The target is a transcriptional regulator from Pseudomonas, or possibly one domain of it. Its site combines short helices, glycine-containing loops and the C-terminal tail, and the binder is an antibody Fv.

Target sequence: MNRALQVCGNNQSELARRCGVKQPHVWKWLKAGRVPTERVLAVSRASGGTVLPHELRPDLSDIFPAPLVGIASAA

Starting design: VH: EVKLVESGEGLVKPGGSLKLSCAASGFTIGDYHMSWVRQTPEKRLDWVAYIASKTDTEYYADTVKGRFTISRDNARNTLYLQMSSLKSEDTAMYYCTRIDLGPYYFAMDVWGTGTTVTVSS VL: DIVMTQSQKFMSTSVGDRVSVTCKASQNIYDFLAWYQQKSGQSPKVVIYSASYRYSGVPDRFTGSGSGTDFTLTISNVQSEDLAEYFCHQLLGRSWTFGGGTKLEIK

Modelled complex:
């Protein structure tokens, strides 16, 4: 969550605009320490994909599994 | 009118250097993620580099890491790509792109006209 | 890297037909996929973003569908101006990749 805000210049109103919500929604997410399930992809998009969906909600790994990394790579 | 125009085309020998410019108008480049994408003679599109809005964090494709540097000058509203140690596989049409980060918008919504880089012995 | 595969390099169709261009991701990319149209001699233009949303000004006959790994761009009632190459593009993570392209020819 904090990294997504950082990409927006630490501006909650800008993150809200990118997610299609109002700034009080973003403040609520920050206060709760988590993003609602239905907003996870929007927050990830707002970060330009630099914060992945599974990083926002690691507790929901069935819905947002971590990417398969290094399957073919040894180097 | 939102517009991106690349310049700096050139024919360069392997190992050479070239700097590309992308002039933006109709929007402020500091507010958007900006990137470079190239199209090879075989018409394949390869993402090259991107610079994040606000933070100016830089990301590079593995094939260009350590050789290319993306940067922007907010005062001139201009994006740059400094290329060095050029190889024949860097031969392509280079496009400057804007990444839209609005609600539901996550794509390269503006592309420049392209500028040609040819690396040939 | 996430590999994007467009298995059909060329497709031929007629005006008024329906055609589907497919794109497969090597791993789950959710809906972080865009489709671009490139006409000969022009820069690519975005058609679909977030897998299924039409970009402003794109005709209703263009429809994006799919999520996860399997994605489709469908063009209904194909028009002569739809002659172009179509690329899918994944935007998940920090290393973005394009499909190899599908060239649509109109008979």
């Amino acid at each position: 969550m904090n990294r997504a805000l950082q990409v927006c210049g630490n501006n909650q109103s800008e993150l809200a605009r990118r997610c299609g919500v109002k700034q009080p929604h973003v403040w609520k997410w920050l206060k709760a320490g988590r993003v609602p399930t239905e907003r996870v992809l929007a927050v990830s998009r707002a970060s330009g994909g630099t914060v992945l969906p599974h990083e926002l909600r690691p507790d929901l790994s069935d819905i947002f599994p971590a990417p398969l990394v290094g399957i073919a790579s040894a180097a | 009118e939102v517009k991106l125009v690349e310049s700096g085309e050139g024919l360069v020998k392997p190992g050479g250097s070239l700097k590309l410019s992308c002039a933006a108008s109709g929007f402020t480049i500091g507010d958007y993620h900006m990137s470079w994408v190239r199209q090879t003679p075989e018409k394949r599109l390869d993402w090259v580099a991107y610079i994040a809005s606000k933070t100016d964090t830089e990301y590079y494709a593995d094939t260009v890491k350590g050789r290319f540097t993306i940067s922007r000058d907010n005062a001139r509203n201009t994006l740059y790509l400094q290329m060095s140690s050029l190889k024949s596989e860097d031969t392509a049409m280079y496009y400057c792109t804007r990444i839209d980060l609005g609600p539901y918008y996550f794509a390269m919504d503006v592309w420049g006209t392209g500028t040609t880089v040819t690396v040939s012995s | 890297d996430i590999v994007m595969t467009q298995s059909q390099k060329f497709m031929s169709t007629s005006v008024g037909d329906r055609v589907s261009v497919t794109c497969k991701a090597s791993q789950n990319i959710y809906d972080f996929l865009a489709w671009y149209q490139q006409k000969s001699g022009q820069s690519p233009k975005v058609v679909i973003y977030s897998a299924s949303y039409r970009y402003s000004g794109v005709p209703d006959r263009f429809t994006g569908s799919g999520s996860g790994t399997d994605f489709t761009l469908t063009i209904s009632n194909v028009q002569s101006e739809d002659l172009a190459e179509y690329f899918c593009h994944q935007l998940l993570g920090r290393s973005w990749t394009f499909g190899g392209g599908t060239k649509l020819e109109i008979k």

Every structure and effect described here is a computed prediction, and no binding has been measured. Numbering is sequential along each chain; binder residues are marked heavy or light, and all others belong to the target.

In the starting model, heavy Phe106 and light Phe32 lie against target Arg45, which forms a salt bridge with light Asp31. Light Tyr30 covers target Leu41, Pro53 and Phe64, while the heavy loops reach target Cys8, Gly9, Arg17 and Arg18. Each round mutates the parent, the best design so far.

Round 1 makes light Asn28Leu in CDR-L1, and the predicted effect on binding is neutral. Asparagine only grazes target Pro65, whereas leucine rests against it. This extra nonpolar contact brings no evident benefit, and the parent stays unchanged.

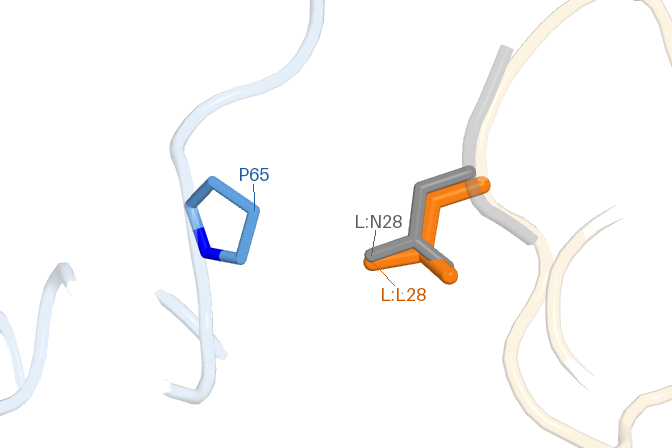
Light Asn28Leu beside target Pro65, with the old side chain in gray, the new one in orange and the target in blue. Only one of the repeated predictions is pictured each time, with dashes for its possible hydrogen bonds; some don't hold up in repeat predictions, and the text doesn't count them.

In round 2, the binder with heavy Lys54Phe in CDR-H2 is predicted to bind far more avidly than the parent. Phenylalanine keeps the lysine's contacts with target Cys8 and Gly9 and adds Val7, so an aromatic ring probably suits this small nonpolar patch. Heavy Thr55 also reaches Val7, and heavy Leu101 gains contact with Gly48 and a backbone hydrogen bond to Arg17. The mutation is carried forward.

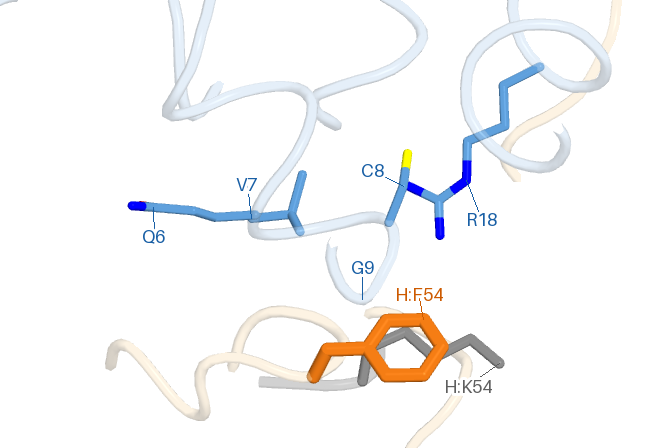
Heavy Lys54Phe with target Gln6, Val7, Cys8, Gly9 and Arg18.

Once heavy Tyr105Arg is made in CDR-H3 in round 3, the binder is expected to grip more tightly than the parent. Tyrosine skims target Arg45, while arginine sits near the like charge of Arg17, which does not explain a gain. The loop may settle differently: heavy Tyr104 gains a backbone hydrogen bond with Arg18 and takes over the Gly20 contact from heavy Pro103, although heavy Leu101 loses its bond to Arg17. The mutation is kept.

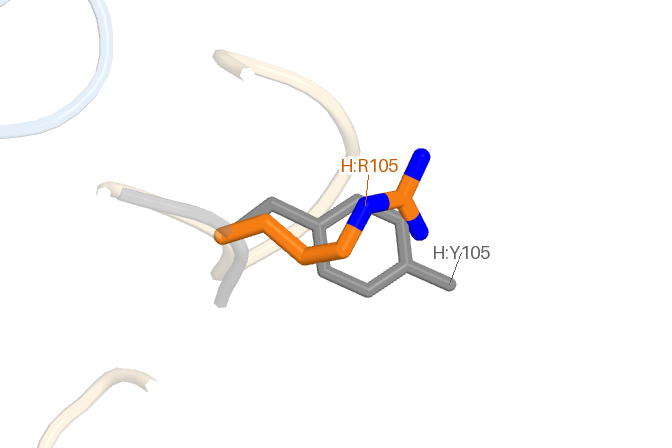
Heavy Tyr105Arg, with no target residue close enough to be drawn.

In round 4, heavy Tyr59Arg, placed in the parent's CDR-H2, leaves predicted binding about where it was. Tyrosine lies against target Thr50, but arginine finds no stable partner, and light Arg94 loses its hydrogen bond to the Thr50 backbone. These contacts appear dispensable here, and the mutation is not adopted.

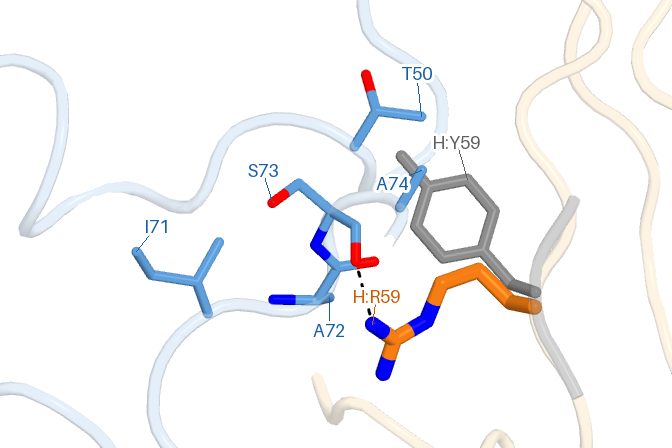
Heavy Tyr59Arg with target Thr50 and Ile71 through Ala74.

In round 5, the computed effect of heavy His33Ser + heavy Tyr59Leu + light Leu92Ile on binding is detrimental. In CDR-H1, serine gives up the histidine's packing against target Val7 and Gly48 and its hydrogen bond to the Ser47 backbone. Heavy Leu59 hardly reaches Thr50, light residue 92 in CDR-L3 moves from Pro53 to Leu52, and light Ser50 loses a hydrogen bond to Arg45. The lost histidine contacts are a plausible cause, but no mutation is isolated. The parent stands.

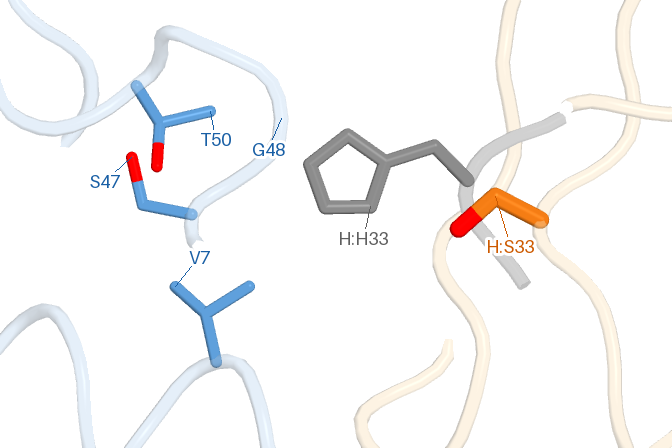
Heavy His33Ser with target Val7, Ser47, Gly48 and Thr50.

In the round 6 variant, heavy His33Asp + heavy Tyr50Arg + light Arg94Ile, the modelled interaction is strengthened. Heavy Asp33 surrenders the histidine's contacts and only brushes target Arg18. In CDR-H2, heavy Arg50 replaces a marginally engaged tyrosine and donates a hydrogen bond to the Gly48 backbone.

In CDR-L3, removing light Arg94 ends a likely repulsion from target Arg3, along with a Glu55 salt bridge and contacts with Thr50 and Leu52. Isoleucine instead lies against Ala72 and Ser73 and pairs its backbone with Ala72. The tail is further engaged by light Ile2 at Ile71 and light Gln27 at Val69. Meanwhile, heavy Phe54 leaves Val7 and Gly9 for Glu14, and heavy Ser53 loses its bond to Val7. All three mutations are kept, with the credit undivided.

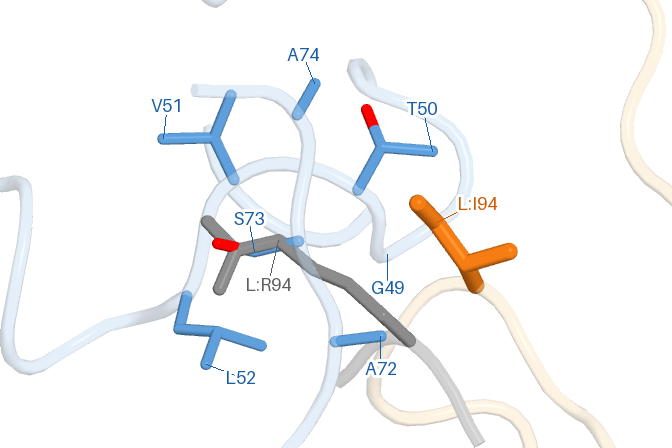
Light Arg94Ile with target Gly49 through Leu52 and Ala72 through Ala74.

For heavy Arg50Ser in round 7, the predicted binding verdict is unfavorable. Serine appears too short to reach the target Gly48 backbone and makes no lasting contact. Heavy Tyr59 also leaves Thr50, and light Gly93 loses its backbone bond with Gly49, suggesting that arginine helps seat this target loop. Arginine is retained.

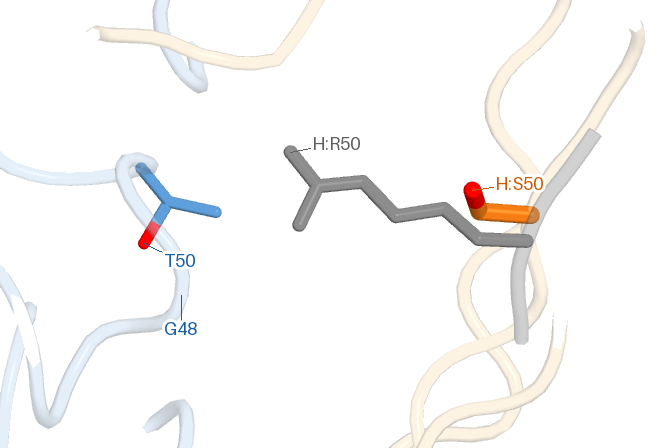
Heavy Arg50Ser with target Gly48 and Thr50.

In round 8, the binder with heavy Phe54Gly is expected to bind about as avidly as the parent. Removing the ring eliminates packing against target Cys8 and Glu14 at little apparent cost. Its earlier value may have depended on the arrangement around Val7 that changed in round 6. The parent is unchanged.

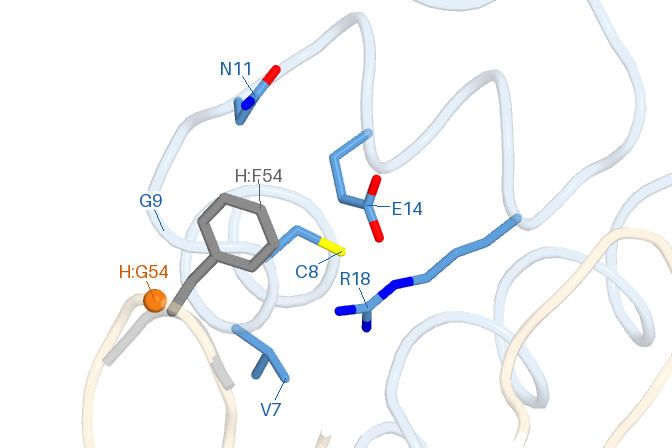
Heavy Phe54Gly with target Val7, Cys8, Gly9 and Glu14.

Once heavy Phe106Trp is made in CDR-H3 in round 9, the binder is predicted to grip far more loosely than the parent. Tryptophan still meets target Arg45 and Gly48 but loses Gly49. The backbone bond from light Gly93 to Gly49 and the contact of heavy Leu101 with Gly48 also disappear. Glycines allow a close approach, which the larger ring probably disrupts. Phenylalanine stays.

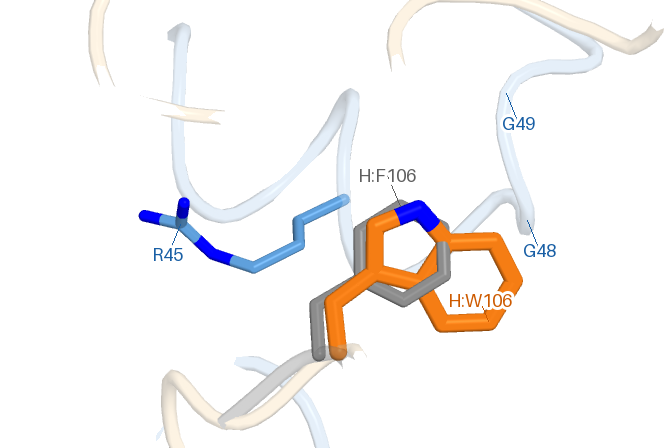
Heavy Phe106Trp with target Arg45, Gly48 and Gly49.

In round 10, heavy Phe54Lys restores the starting residue and leaves computed binding essentially where it was. Lysine contacts target Cys8 and Glu14 as the ring does, although heavy Leu101 slips off Gly48. Together with round 8, this suggests that a large early gain can become dispensable once the surroundings change. The parent keeps phenylalanine.

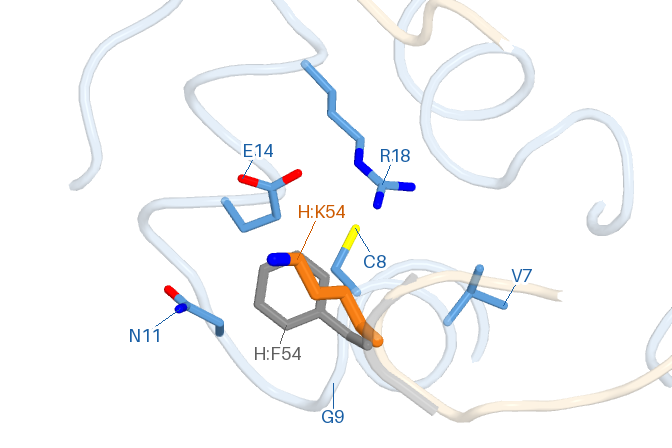
Heavy Phe54Lys with target Cys8, Asn11, Glu14 and Arg18.

In round 11, the predicted effect of light Tyr30Ser on binding is detrimental. This CDR-L1 tyrosine spans target Leu41, Pro53 and Phe64, whereas serine reaches only Leu41. A small polar side chain probably leaves much of this hydrophobic patch uncovered, and the mutation is dropped.

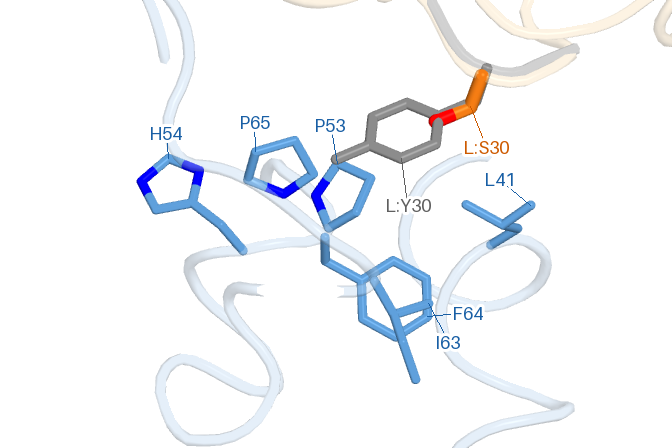
Light Tyr30Ser with target Leu41, Pro53, Phe64 and Pro65.

In the light Phe32Gln variant of round 12, the modelled interaction is greatly weakened. The CDR-L1 ring lies against target Leu41, Ser44 and Arg45, but glutamine holds only Arg45. Elsewhere, heavy Leu101 loses Gly48, while heavy Phe54 gains Gly9 and light Leu92 gains Pro53. A flexible amide seems a poor substitute for a flat nonpolar face against this helix. The parent stands.

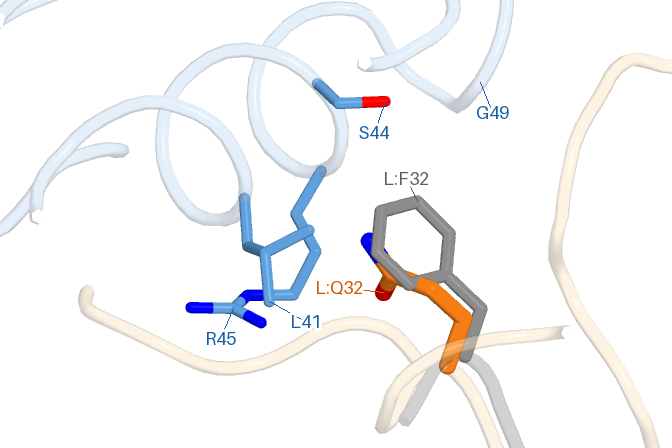
Light Phe32Gln with target Leu41, Ser44, Arg45 and Gly49.

For heavy Pro103Leu + light Phe32Leu + light Ser50Glu in round 13, the computed binding verdict is strongly unfavorable. In CDR-H3, heavy Leu103 keeps the proline's contact with target Gly20 and adds Cys19, Arg45 and a backbone bond with Arg18. In CDR-L2, light Glu50 turns a glancing contact with Arg45 into a salt bridge. However, light Leu32 loses the ring's hold on the helix, heavy Phe106 leaves Gly48 and Gly49, and light Gln27 loses its bond to Val69. The lost aromatic packing may outweigh the gains, though the causes cannot be separated. None of the mutations is kept.

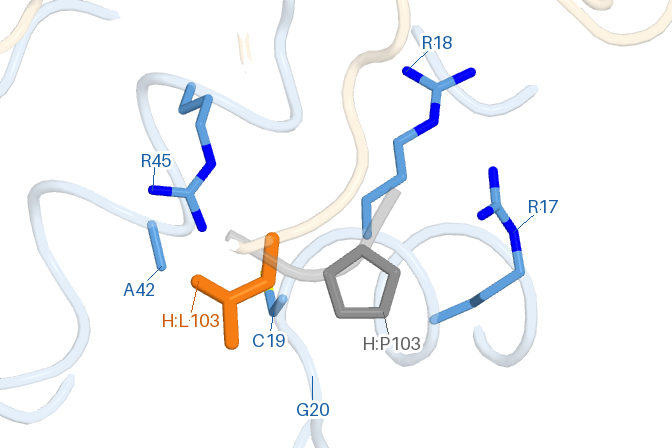
Heavy Pro103Leu with target Arg17 through Gly20, Ala42 and Arg45.

In round 14, the binder with heavy Pro103Gln + light Gln27Phe + light Ile94Phe is predicted to bind far less avidly than the parent. Heavy Gln103 trades packing at target Gly20 for backbone bonds with Arg17 and Arg18. In CDR-L1, light Phe27 touches Pro67 and Ile71 but lacks the glutamine's hydrogen bonds to the Leu68 and Val69 backbone. Light Phe94 rests on Thr50 and releases Ala72 and Ser73. A poorer hold on the tail may be responsible, as may the loss of proline's rigidity. The set is discarded.

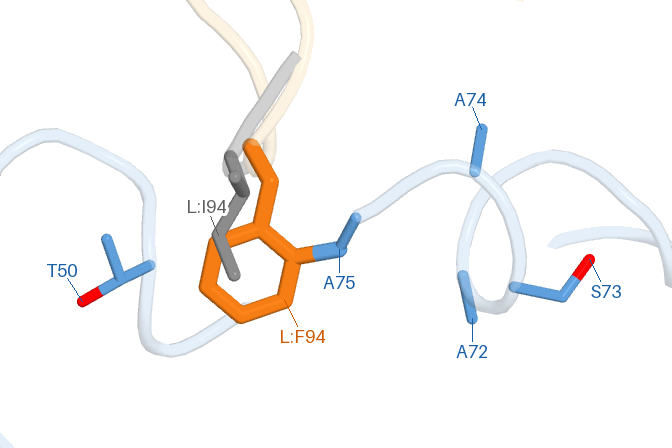
Light Ile94Phe with target Thr50 and Ala72 through Ala75.

Once heavy Arg50Lys is made in round 15, the binder is expected to grip more loosely than the parent. Lysine preserves both the charge and the hydrogen bond to the target Gly48 backbone, and heavy Phe54 gains Gly9, so the contacts do not explain the decline. Arginine's broad, planar end group may fit in a way that neither lysine nor serine can. Arginine stays.

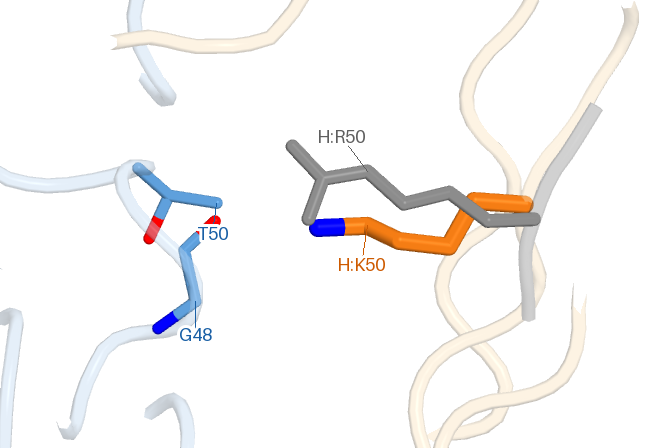
Heavy Arg50Lys with target Gly48 and Thr50.

In round 16, light Leu91Phe, placed in the parent's CDR-L3, shifts predicted binding unfavorably. Both side chains only graze target Gly48 and Gly49, with the ring also brushing Arg45. Heavy Leu101 loses Gly48 and heavy Phe106 loses Gly49, suggesting that the added bulk displaces the neighbouring CDR-H3. Leucine is retained.

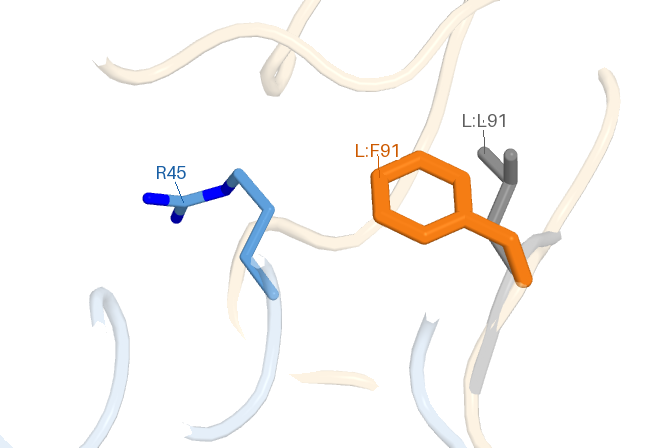
Light Leu91Phe with target Arg45.

In round 17, the computed effect of heavy Thr55Ala on binding is favorable. This CDR-H2 threonine lies against target Val7, whereas alanine has no persistent contact. The contacts do not account for the gain, although a smaller residue might let the loop settle more easily. The mutation is carried forward.

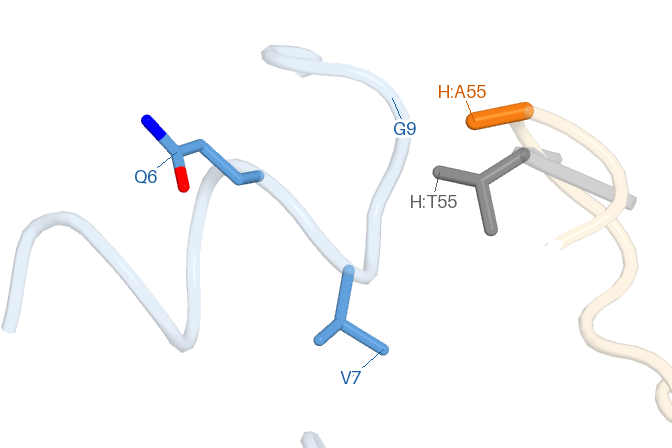
Heavy Thr55Ala with target Gln6, Val7 and Gly9.

The best design overall carries heavy His33Asp + Tyr50Arg + Lys54Phe + Thr55Ala + Tyr105Arg together with light Arg94Ile. It is predicted to bind far better than the start, and its interface is modelled with confidence.

Final design: VH: EVKLVESGEGLVKPGGSLKLSCAASGFTIGDYDMSWVRQTPEKRLDWVARIASFADTEYYADTVKGRFTISRDNARNTLYLQMSSLKSEDTAMYYCTRIDLGPYRFAMDVWGTGTTVTVSS VL: DIVMTQSQKFMSTSVGDRVSVTCKASQNIYDFLAWYQQKSGQSPKVVIYSASYRYSGVPDRFTGSGSGTDFTLTISNVQSEDLAEYFCHQLLGISWTFGGGTKLEIK

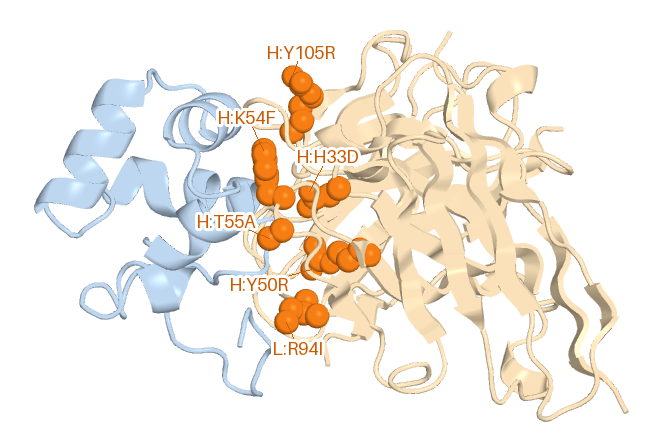
The whole final complex, with the target in pale blue, the binder in pale orange and side chains that differ from the start as orange spheres.

The predictions favor a binder that presents closely fitted aromatic rings to the target surface around Leu41, Arg45 and Gly49. Light Phe32 covers the helix, light Tyr30 spans the adjoining hydrophobic patch, and heavy Phe106 lies across Arg45, Gly48 and Gly49. At heavy position 50, facing the Gly48 backbone, arginine is preferred to both serine and lysine.

The favored model also holds the target's tail through the amide of light Gln27 and the backbone and nonpolar side chain of light Ile94. It pairs light Asp31 with target Arg45 and heavy Asp33 with target Arg18, although none of these contributions is tested alone. Heavy Arg105 and heavy Ala55 are favored for unclear reasons. Light position 28 and heavy position 59 tolerate the single mutations tried, and heavy position 54 benefits from a ring only in the earlier setting.

The predictions argue against small or polar replacements for the light-chain rings, and against extra bulk at heavy 106 or light 91, beside the target's glycine pair. They also disfavor combinations that gain new hydrogen bonds or salt bridges while giving up the central aromatic packing or the hold on the tail.